The target is arsenate reductase (glutaredoxin) from Pseudomonadota: MITYTLYHNPRCSKSRQTLSLLEQHGITPNIVLYLKTPPSPAILASCLTALGLSPRALLRTQEEAYTTLNLASEQCTDAQLLQAMSDNPALIERPIVMKQTADSCQAILGRPPENVLQLLSQ

The starting nanobody, numbered sequentially along its chain: QVQLQESGGGLVEAGGSLRLSCLGSGLTDTVPMYGWFRQAPGKEREFVASINAAGDATNYADSVKGRFTISRDNAKNTVYLQMSSLKPEDTAVYYCAGWVGPNSRVWGQGTQVTVSS

Here is the predicted structure of the unmutated complex.
């Protein structure tokens, strides 16, 4: 009835720590290796809705693609930013944890990893 | 903005079947979850079923398990509730809901389902 999904990068320490916290609380999340299986723009939009964040809040501005694609431009639409993250998944801030219950859909960014505990206490 | 419009309600005999539809418009591909709720006369609105955006995770109230099926057609931006083995106790106004933020839902106008004995 309750499901958790983790958008995971095994090379990211905060992503690993977030997974460890979930496991310490007896949770085995569905793991999405988003660098290998990039989320579609629609899936990213769903994540952002559950996070309560804009697309720009999810962008890693230090990534090469951010500069190369000129994503700092205010002329970029939300749709263009979502497509850029889907095509260049290194742009996506991580980890994202989605919690779905019968009557709710919530998400957090595991930065810091302890944010995931907010999902568990609810 | 997401807008939801239910249809398919009506009068049906006990043991019968009915399919409700919920047509979404607006930014519907940003909605992580849809659901059906119902409200019988003199009662609180209660959860019936939910489905996630991918369509692969569903939830049902105990009172409807095995009789009702939630599904969605992303191409038509429509969520369905297939109701079978209907009972007079299923008589209610049925509402479609969409989750549009972590603490925010939008609702349709509701569609009446009446099950006669």
């Amino acid at each position: 009835m309750i499901t958790y999904t983790l958008y995971h990068n095994p090379r990211c320490s905060k992503s690993r720590q977030t997974l460890s916290l979930l496991e310490q609380h007896g949770i085995t999340p569905n793991i999405v290796l988003y660098l290998k299986t990039p989320p579609s723009p629609a899936i990213l939009a769903s994540c952002l809705t559950a996070l309560g964040l804009s697309p720009r809040a999810l962008l890693r501005t230090q990534e090469e693609a951010y500069t190369t694609l000129n994503l700092a431009s205010e002329q970029c639409t939300d749709a263009q930013l979502l497509q850029a993250m889907s095509d260049n998944p290194a742009l996506i801030e991580r980890p994202i944890v989605m919690k779905q219950t019968a009557d709710s859909c919530q998400a957090i960014l595991g930065r810091p990893p302890e944010n995931v505990l907010q999902l568990l206490s609810q | 903005q997401v807008q939801l419009q239910e249809s398919g309600g009506g009068l049906v005999e006990a043991g019968g079947s009915l399919r409700l539809s919920c047509l979404g418009s607006g930014l519907t591909d940003t909605v992580p979850m849809y659901g059906w709720f119902r409200q019988a006369p003199g009662k609180e609105r209660e959860f019936v079923a939910s489905i996630n955006a991918a369509g692969d995770a569903t939830n049902y109230a105990d009172s409807v398990k095995g009789r009702f099926t939630i599904s969605r057609d992303n191409a038509k931006n429509t969520v369905y509730l297939q109701m079978s083995s209907l009972k007079p106790e299923d008589t209610a106004v049925y509402y479609c809901a969409g989750w549009v933020g972590p603490n925010s839902r939008v609702w349709g106008q509701g569609t009446q389902v009446t099950v006669s004995s």

All structures and binding effects here are computed, not measured.

## Variant 1

The edits are p.Thr30Val in CDR1 and p.Asn59Lys in CDR2. Thr30 rests on target Ala45 and hydrogen-bonds through its backbone to target Thr49, while Asn59 lies against target Ala102. The variant is predicted to bind worse than the starting design, which remains the incumbent. No reliable pose emerges to explain why.

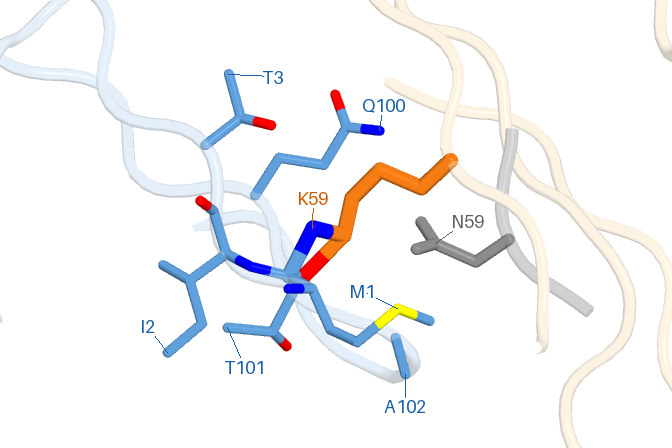
p.Asn59Lys near target Met1, Thr3 and Ala102, with the old side chain gray, the new one orange and the target blue. These views use one predicted model apiece and draw its polar contacts as dashes; the text follows the consensus of the predictions, so the two can differ.

## Variant 2

In CDR2, p.Asn52Tyr replaces a residue that grazes target Gln100, and p.Asn59Met changes the neighbor of target Ala102. The pair comes out behind in the prediction. Both side chains are bulkier and less polar, but the placement is too uncertain to blame either.

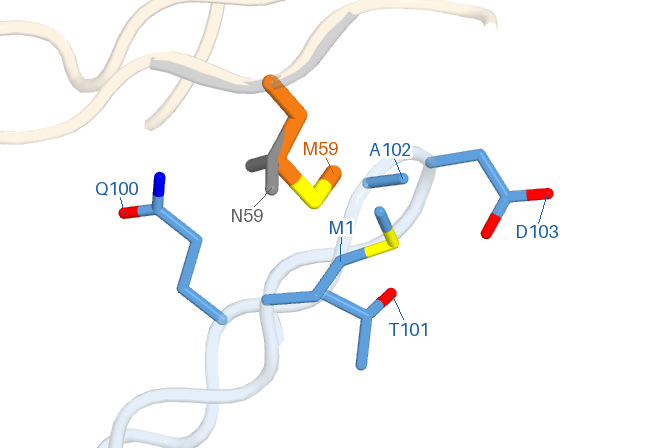
p.Asn59Met overlaid on the earlier pose, near target Gln100, Thr101 and Ala102.

## Variant 3

p.Pro32Tyr alters a CDR1 proline nestled against target Ser46, Thr49 and Cys105, and p.Asn59Ile again changes the contact with target Ala102. This is a poorer predicted binder, with no dependable pose. Tyrosine may fit badly where the compact proline ring sits.

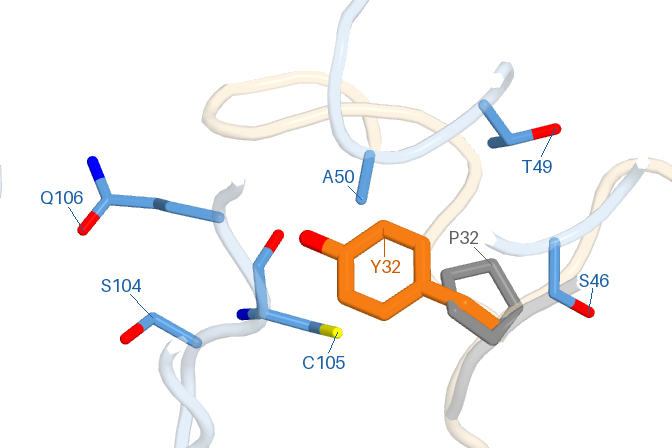
p.Pro32Tyr overlaid on the earlier pose, near target Ser46, Thr49 and Cys105.

## Variant 4

p.Thr30Pro changes the residue touching target Ala45 and Thr49, while p.Asn52Leu changes the one skimming target Gln100. The calculation disfavors the variant and cannot place it reliably. Proline restricts the backbone, which could disturb the hydrogen bond to target Thr49.

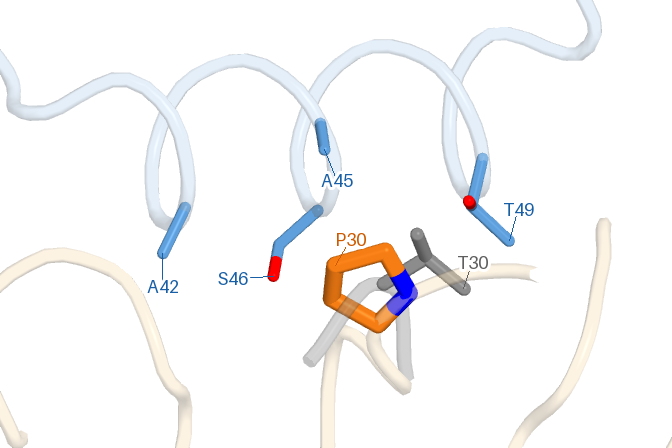
p.Thr30Pro near target Ala45, Ser46 and Thr49.

## Variant 5

p.Asn52Asp adds negative charge near target Gln100, and p.Gly101Ser adds a side chain where CDR3 brushes target Thr49. The variant is less likely to bind, by the model. Its pose is unresolved, and the faint original contacts offer no explanation.

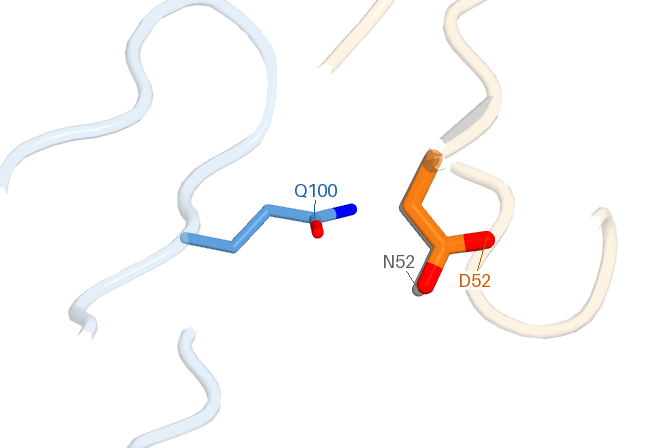
p.Asn52Asp overlaid on the earlier pose, near target Gln100.

## Variant 6

p.Ala57Ile and p.Asn59Lys both fall in CDR2, where Ala57 hardly reaches target Gln100 and Asn59 meets target Ala102. The variant is predicted to bind better and becomes the incumbent.

Ile57 packs against Thr3 in a target strand. Lys59 hydrogen-bonds to the same threonine and to the backbone of target Met1, and rests on target Thr101. The longer side chains seem to extend the interface to the target's N-terminus, although binder Trp99 loses its hydrogen bond to the backbone of target Asp103. Lys59 also appears in the disfavored variant 1, so its value probably depends on the accompanying edit.

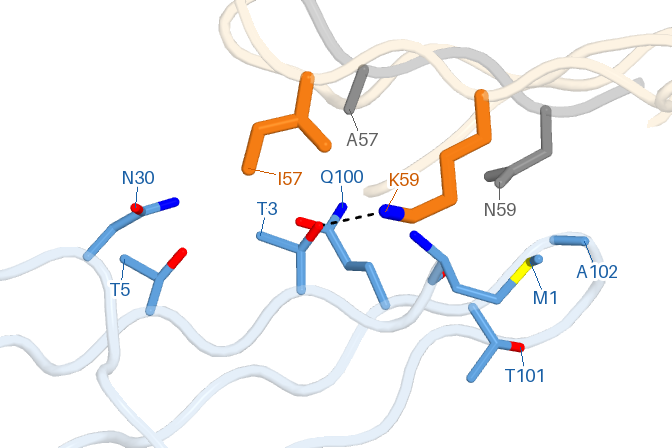
p.Asn59Lys and p.Ala57Ile near target Met1, Thr3, Gln100 and Thr101.

## Variant 7

p.Thr30Val, at the contact with target Ala45 and Thr49, is paired with p.Ala53Gly, where CDR2 grazes target Ile43 and Ser46. The variant comes out far behind the incumbent in the prediction. Glycine might loosen the loop, but there is no trustworthy pose to check.

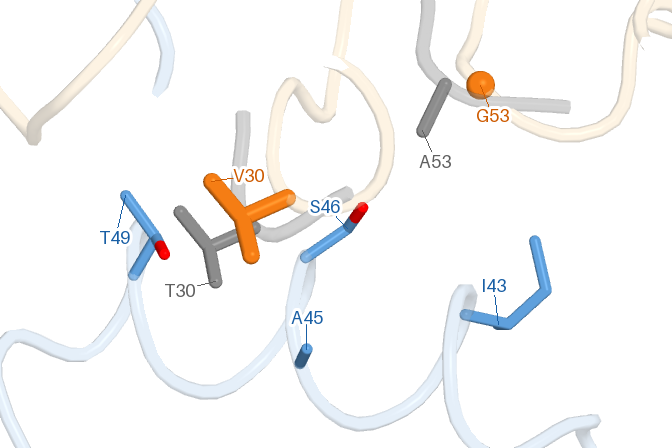
p.Thr30Val and p.Ala53Gly near target Ile43, Ala45, Ser46 and Thr49.

## Variant 8

p.Thr30Val now accompanies p.Pro32Ala. Thr30 touches target Ala45 and Thr49, and Pro32 touches target Ser46, Thr49 and Cys105. The result is a poorer predicted binder.

Val30 keeps the backbone hydrogen bond but leaves target Ala45, and Ala32 no longer reaches target Cys105. The thinner packing may outweigh the restored bond between binder Trp99 and the backbone of target Asp103.

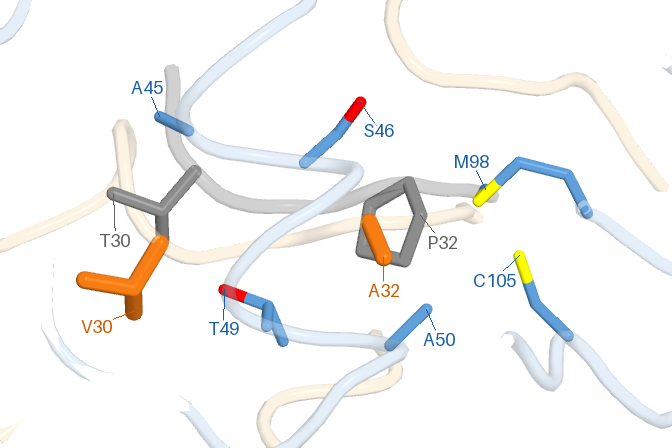
p.Pro32Ala and p.Thr30Val near target Ala45, Ser46, Thr49 and Cys105.

## Variant 9

The CDR1 edits are p.Asp29Ser and p.Val31Pro. Asp29 only skims target Ala42, Ala45 and Ser46, and Val31 skims the same serine. The calculation strongly favors this variant, making it the incumbent.

Ser29 hydrogen-bonds to target Thr49 and the backbone of target Ala45, while Pro31 stays at the margin. Binder Thr30 gives up target Ala45 and Thr49 and picks up Ser46. Binder Pro32 gains target Ala50, and Arg105 in CDR3 bonds to the backbone of target Asp103. A small, neutral hydroxyl group plausibly suits this helix face better than a carboxylate, and proline may hold the loop in shape, but their contributions cannot be separated.

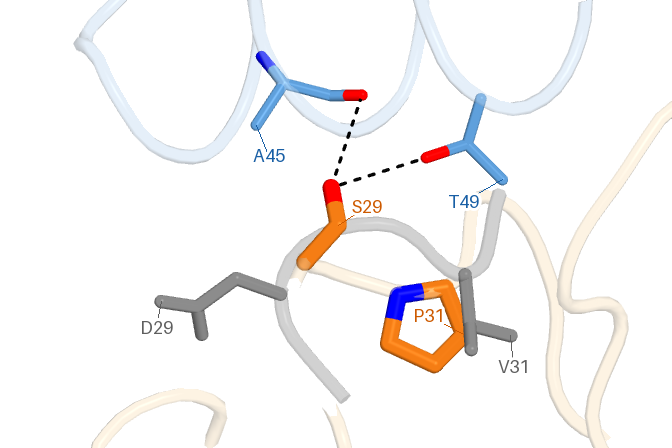
p.Asp29Ser and p.Val31Pro near target Ala45 and Thr49, with the old binder overlaid on the new pose.

## Variant 10

p.Thr30Leu changes a residue now against target Ala42 and Ser46. In CDR3, p.Trp99Tyr shrinks the ring lying on target Asp103, Ser104 and Cys105. The variant is predicted to bind much worse.

Leu30 keeps the same partners, but Tyr99 misses target Cys105, and binder Ser29 loses its bond to target Ala45. Reduced aromatic coverage or a nudged CDR1 could be responsible.

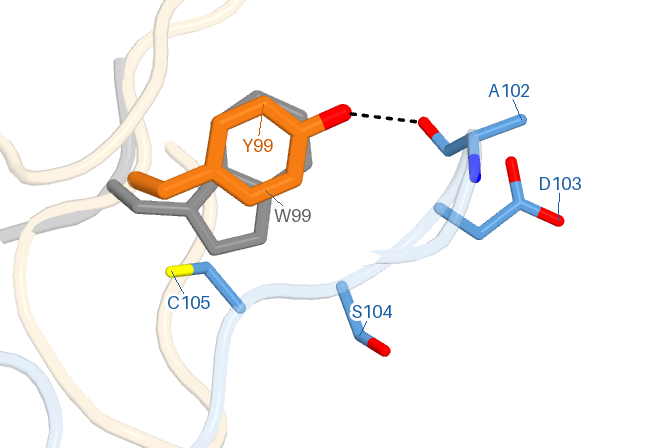
p.Trp99Tyr near target Asp103, Ser104 and Cys105.

## Variant 11

p.Pro31Tyr replaces a proline that brushes target Ser46, and p.Arg105Leu replaces the arginine bonded to the backbone of target Asp103. By the model, the variant is far less likely to bind.

The nanobody docks differently, with Leu105 on target Pro112 and Tyr31 making no lasting contact. Leucine's side chain cannot donate a hydrogen bond and tyrosine lacks proline's rigidity, so either may unsettle the earlier pose.

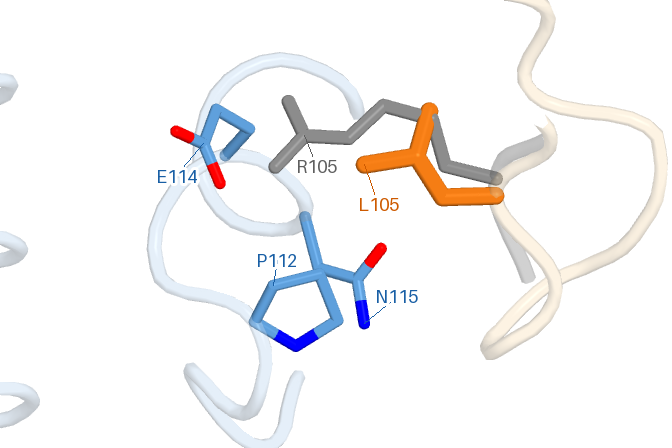
p.Arg105Leu near target Pro112, Glu114 and Asn115, with the old binder overlaid on the new pose.

## Variant 12

p.Ile57Val shortens the side chain against target Thr3, while p.Arg105Tyr changes the donor to the backbone of target Asp103. This is a much poorer predicted binder, with no settled pose. The edits may sacrifice both isoleucine's reach and arginine's flexible hydrogen bonding.

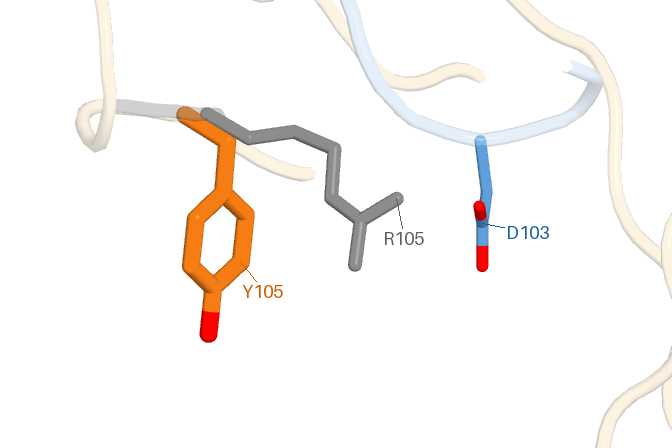
p.Arg105Tyr overlaid on the earlier pose, near target Asp103.

## Variant 13

p.Ala53Val enlarges a residue just touching target Ile43 and Ser46, and p.Pro102Ile replaces the CDR3 proline lying on target Gly52. The calculation strongly disfavors the pair and gives no reliable placement. Proline may shape CDR3 for a close approach to the glycine.

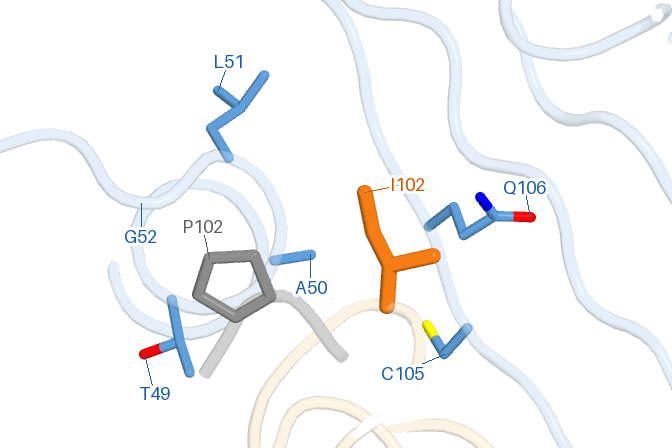
p.Pro102Ile overlaid on the earlier pose, near target Ala50, Leu51 and Gly52.

## Variant 14

p.Ala54Trp puts a large ring where CDR2 grazes target Ile43, and p.Trp99Ser removes the ring covering target Asp103, Ser104 and Cys105. The prediction puts the variant far behind, with an uncertain pose. Serine probably cannot replace tryptophan's broad surface, and Trp54 might add crowding.

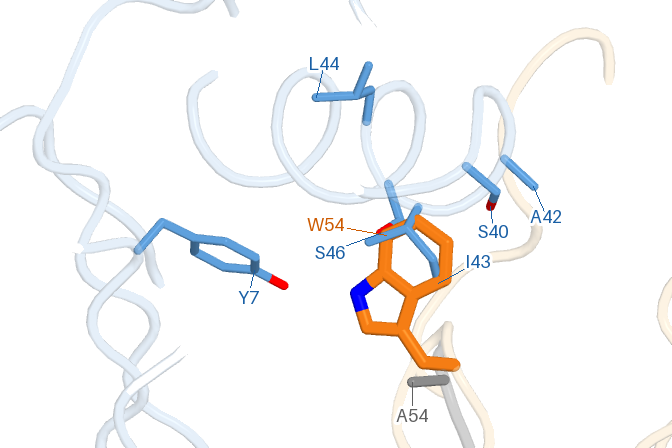
p.Ala54Trp overlaid on the earlier pose, near target Ala42, Ile43 and Ser46.

## Variant 15

p.Thr30Ile, beside target Ala42 and Ser46, is combined with p.Pro102Ile, beside target Gly52. Predicted binding is much worse, and no pose is dependable. Ile102 is shared with variant 13, which casts suspicion on it without isolating it.

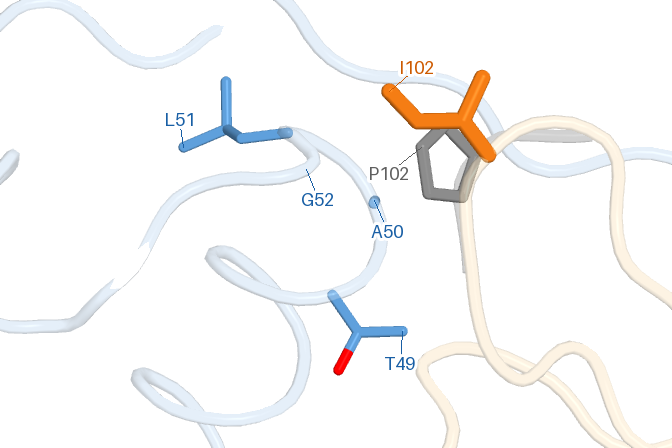
p.Pro102Ile near target Thr49, Ala50, Leu51 and Gly52.

## Variant 16

p.Pro32Ala trims the residue against target Ser46, Thr49, Ala50 and Cys105. p.Lys59Asn reverts the lysine that reaches target Met1, Thr3 and Thr101. The model finds the variant much less likely to bind and cannot place it firmly. Both shorter side chains may fall short of their former partners.

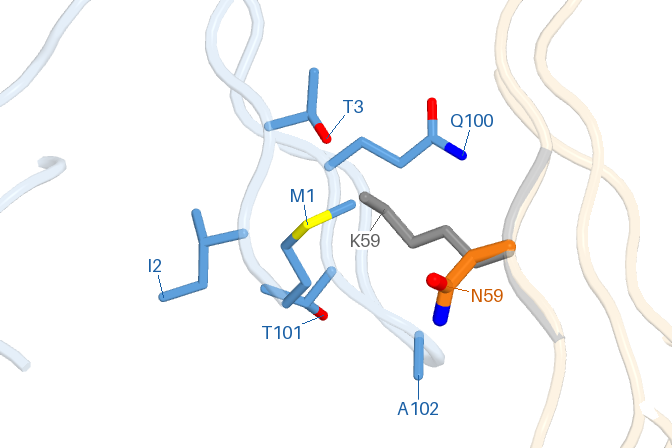
p.Lys59Asn overlaid on the earlier pose, near target Met1, Thr3 and Thr101.

## Variant 17

In CDR1, p.Thr28Ile changes a residue with no persistent target contact, and p.Thr30Val changes the one against target Ala42 and Ser46. The variant comes out ahead in the prediction and becomes the incumbent.

Val30 keeps those partners, adds target Ala45 and forms a backbone hydrogen bond to target Thr49. Ile28 stays off the target, while binder Ile57 gains target Gln100. Valine is threonine-sized but nonpolar, which may suit these helix alanines. Since it also appears in the disfavored variants 1, 7 and 8, any benefit may depend on the remodelled CDR1, and Ile28 could contribute indirectly.

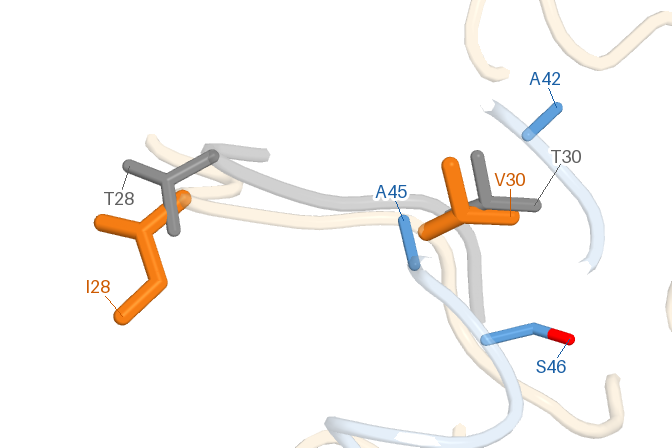
p.Thr30Val and p.Thr28Ile near target Ala42, Ala45 and Ser46.

## Variant 18

p.Pro32Trp enlarges the residue against target Ser46, Thr49, Ala50 and Cys105, and p.Ile57Thr puts a smaller, polar group by target Thr3 and Gln100. The variant is strongly disfavored by the calculation, without a credible pose. Tryptophan may crowd the site, and threonine may weaken the packing.

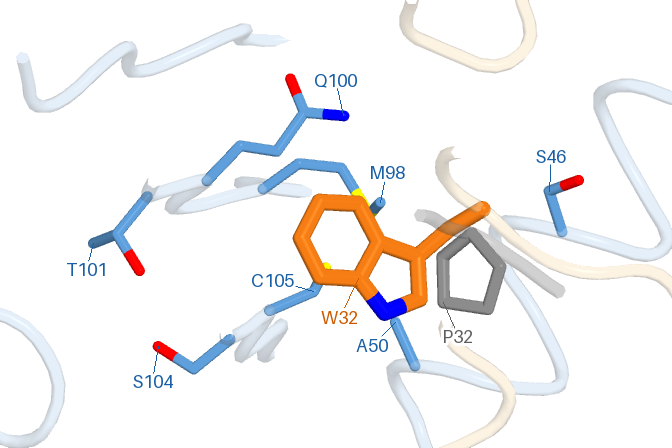
p.Pro32Trp near target Ser46, Ala50 and Cys105.

## Variant 19

p.Met33Gln changes the CDR1 methionine lying across target Gln100, Asp103, Ser104 and Cys105. p.Asn52His changes the residue grazing target Gln100. This is a far poorer predicted binder. The pose is undetermined, but burying a polar amide in place of methionine could be costly.

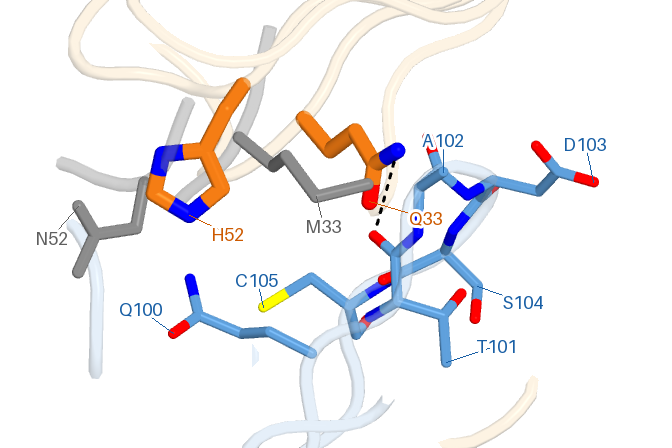
p.Met33Gln and p.Asn52His near target Gln100, Asp103, Ser104 and Cys105.

## What the predictions favor

The best design is variant 17, which has a confidently modelled interface and is predicted to bind far better than the start. It carries p.Thr28Ile, p.Asp29Ser, p.Thr30Val, p.Val31Pro, p.Ala57Ile and p.Asn59Lys.

Its sequence is: QVQLQESGGGLVEAGGSLRLSCLGSGLISVPPMYGWFRQAPGKEREFVASINAAGDITKYADSVKGRFTISRDNAKNTVYLQMSSLKPEDTAVYYCAGWVGPNSRVWGQGTQVTVSS

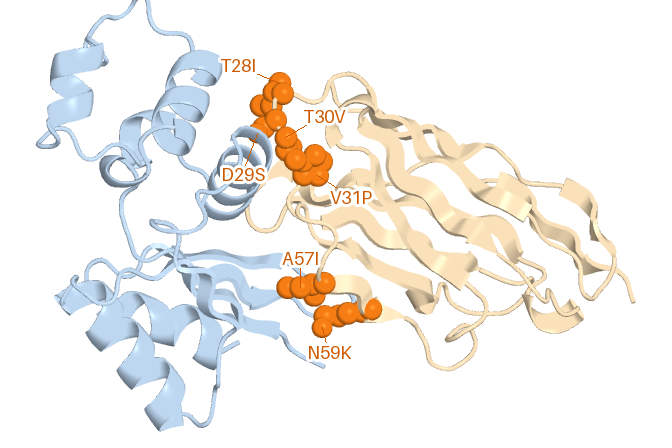
The final complex, with the target pale blue, the binder pale orange and side chains that differ from the start as orange spheres.

Along the target helix from Ala42 to Ala50, the predictions favor compact CDR1 residues: Ser29 to hydrogen-bond with target Thr49, Val30 and Pro32 to pack, and Pro31 as a possible brace. In CDR3, Pro102 rests on nearby target Gly52.

Around target Gln100 to Cys105, they favor nonpolar cover from binder Met33, Trp99 and framework Phe37 and Phe47, with binder Ser50 and Arg105 bonding to the backbones of target Ala102 and Asp103, respectively. At the target's N-terminus they favor reach, with hydrophobic Ile57 against target Thr3 and a long donor, Lys59, bonding to target Met1 and Thr3.

The calculation disfavors variants that resize binder Pro32, shrink Ile57 or Trp99, revert Lys59, or replace Met33, Pro102 or Arg105. No variant edited at binder positions 52 to 54 comes out ahead either. Because every edit is tested with a partner, these preferences are inferred from pairs, and a residue favored in one setting may be disfavored in another.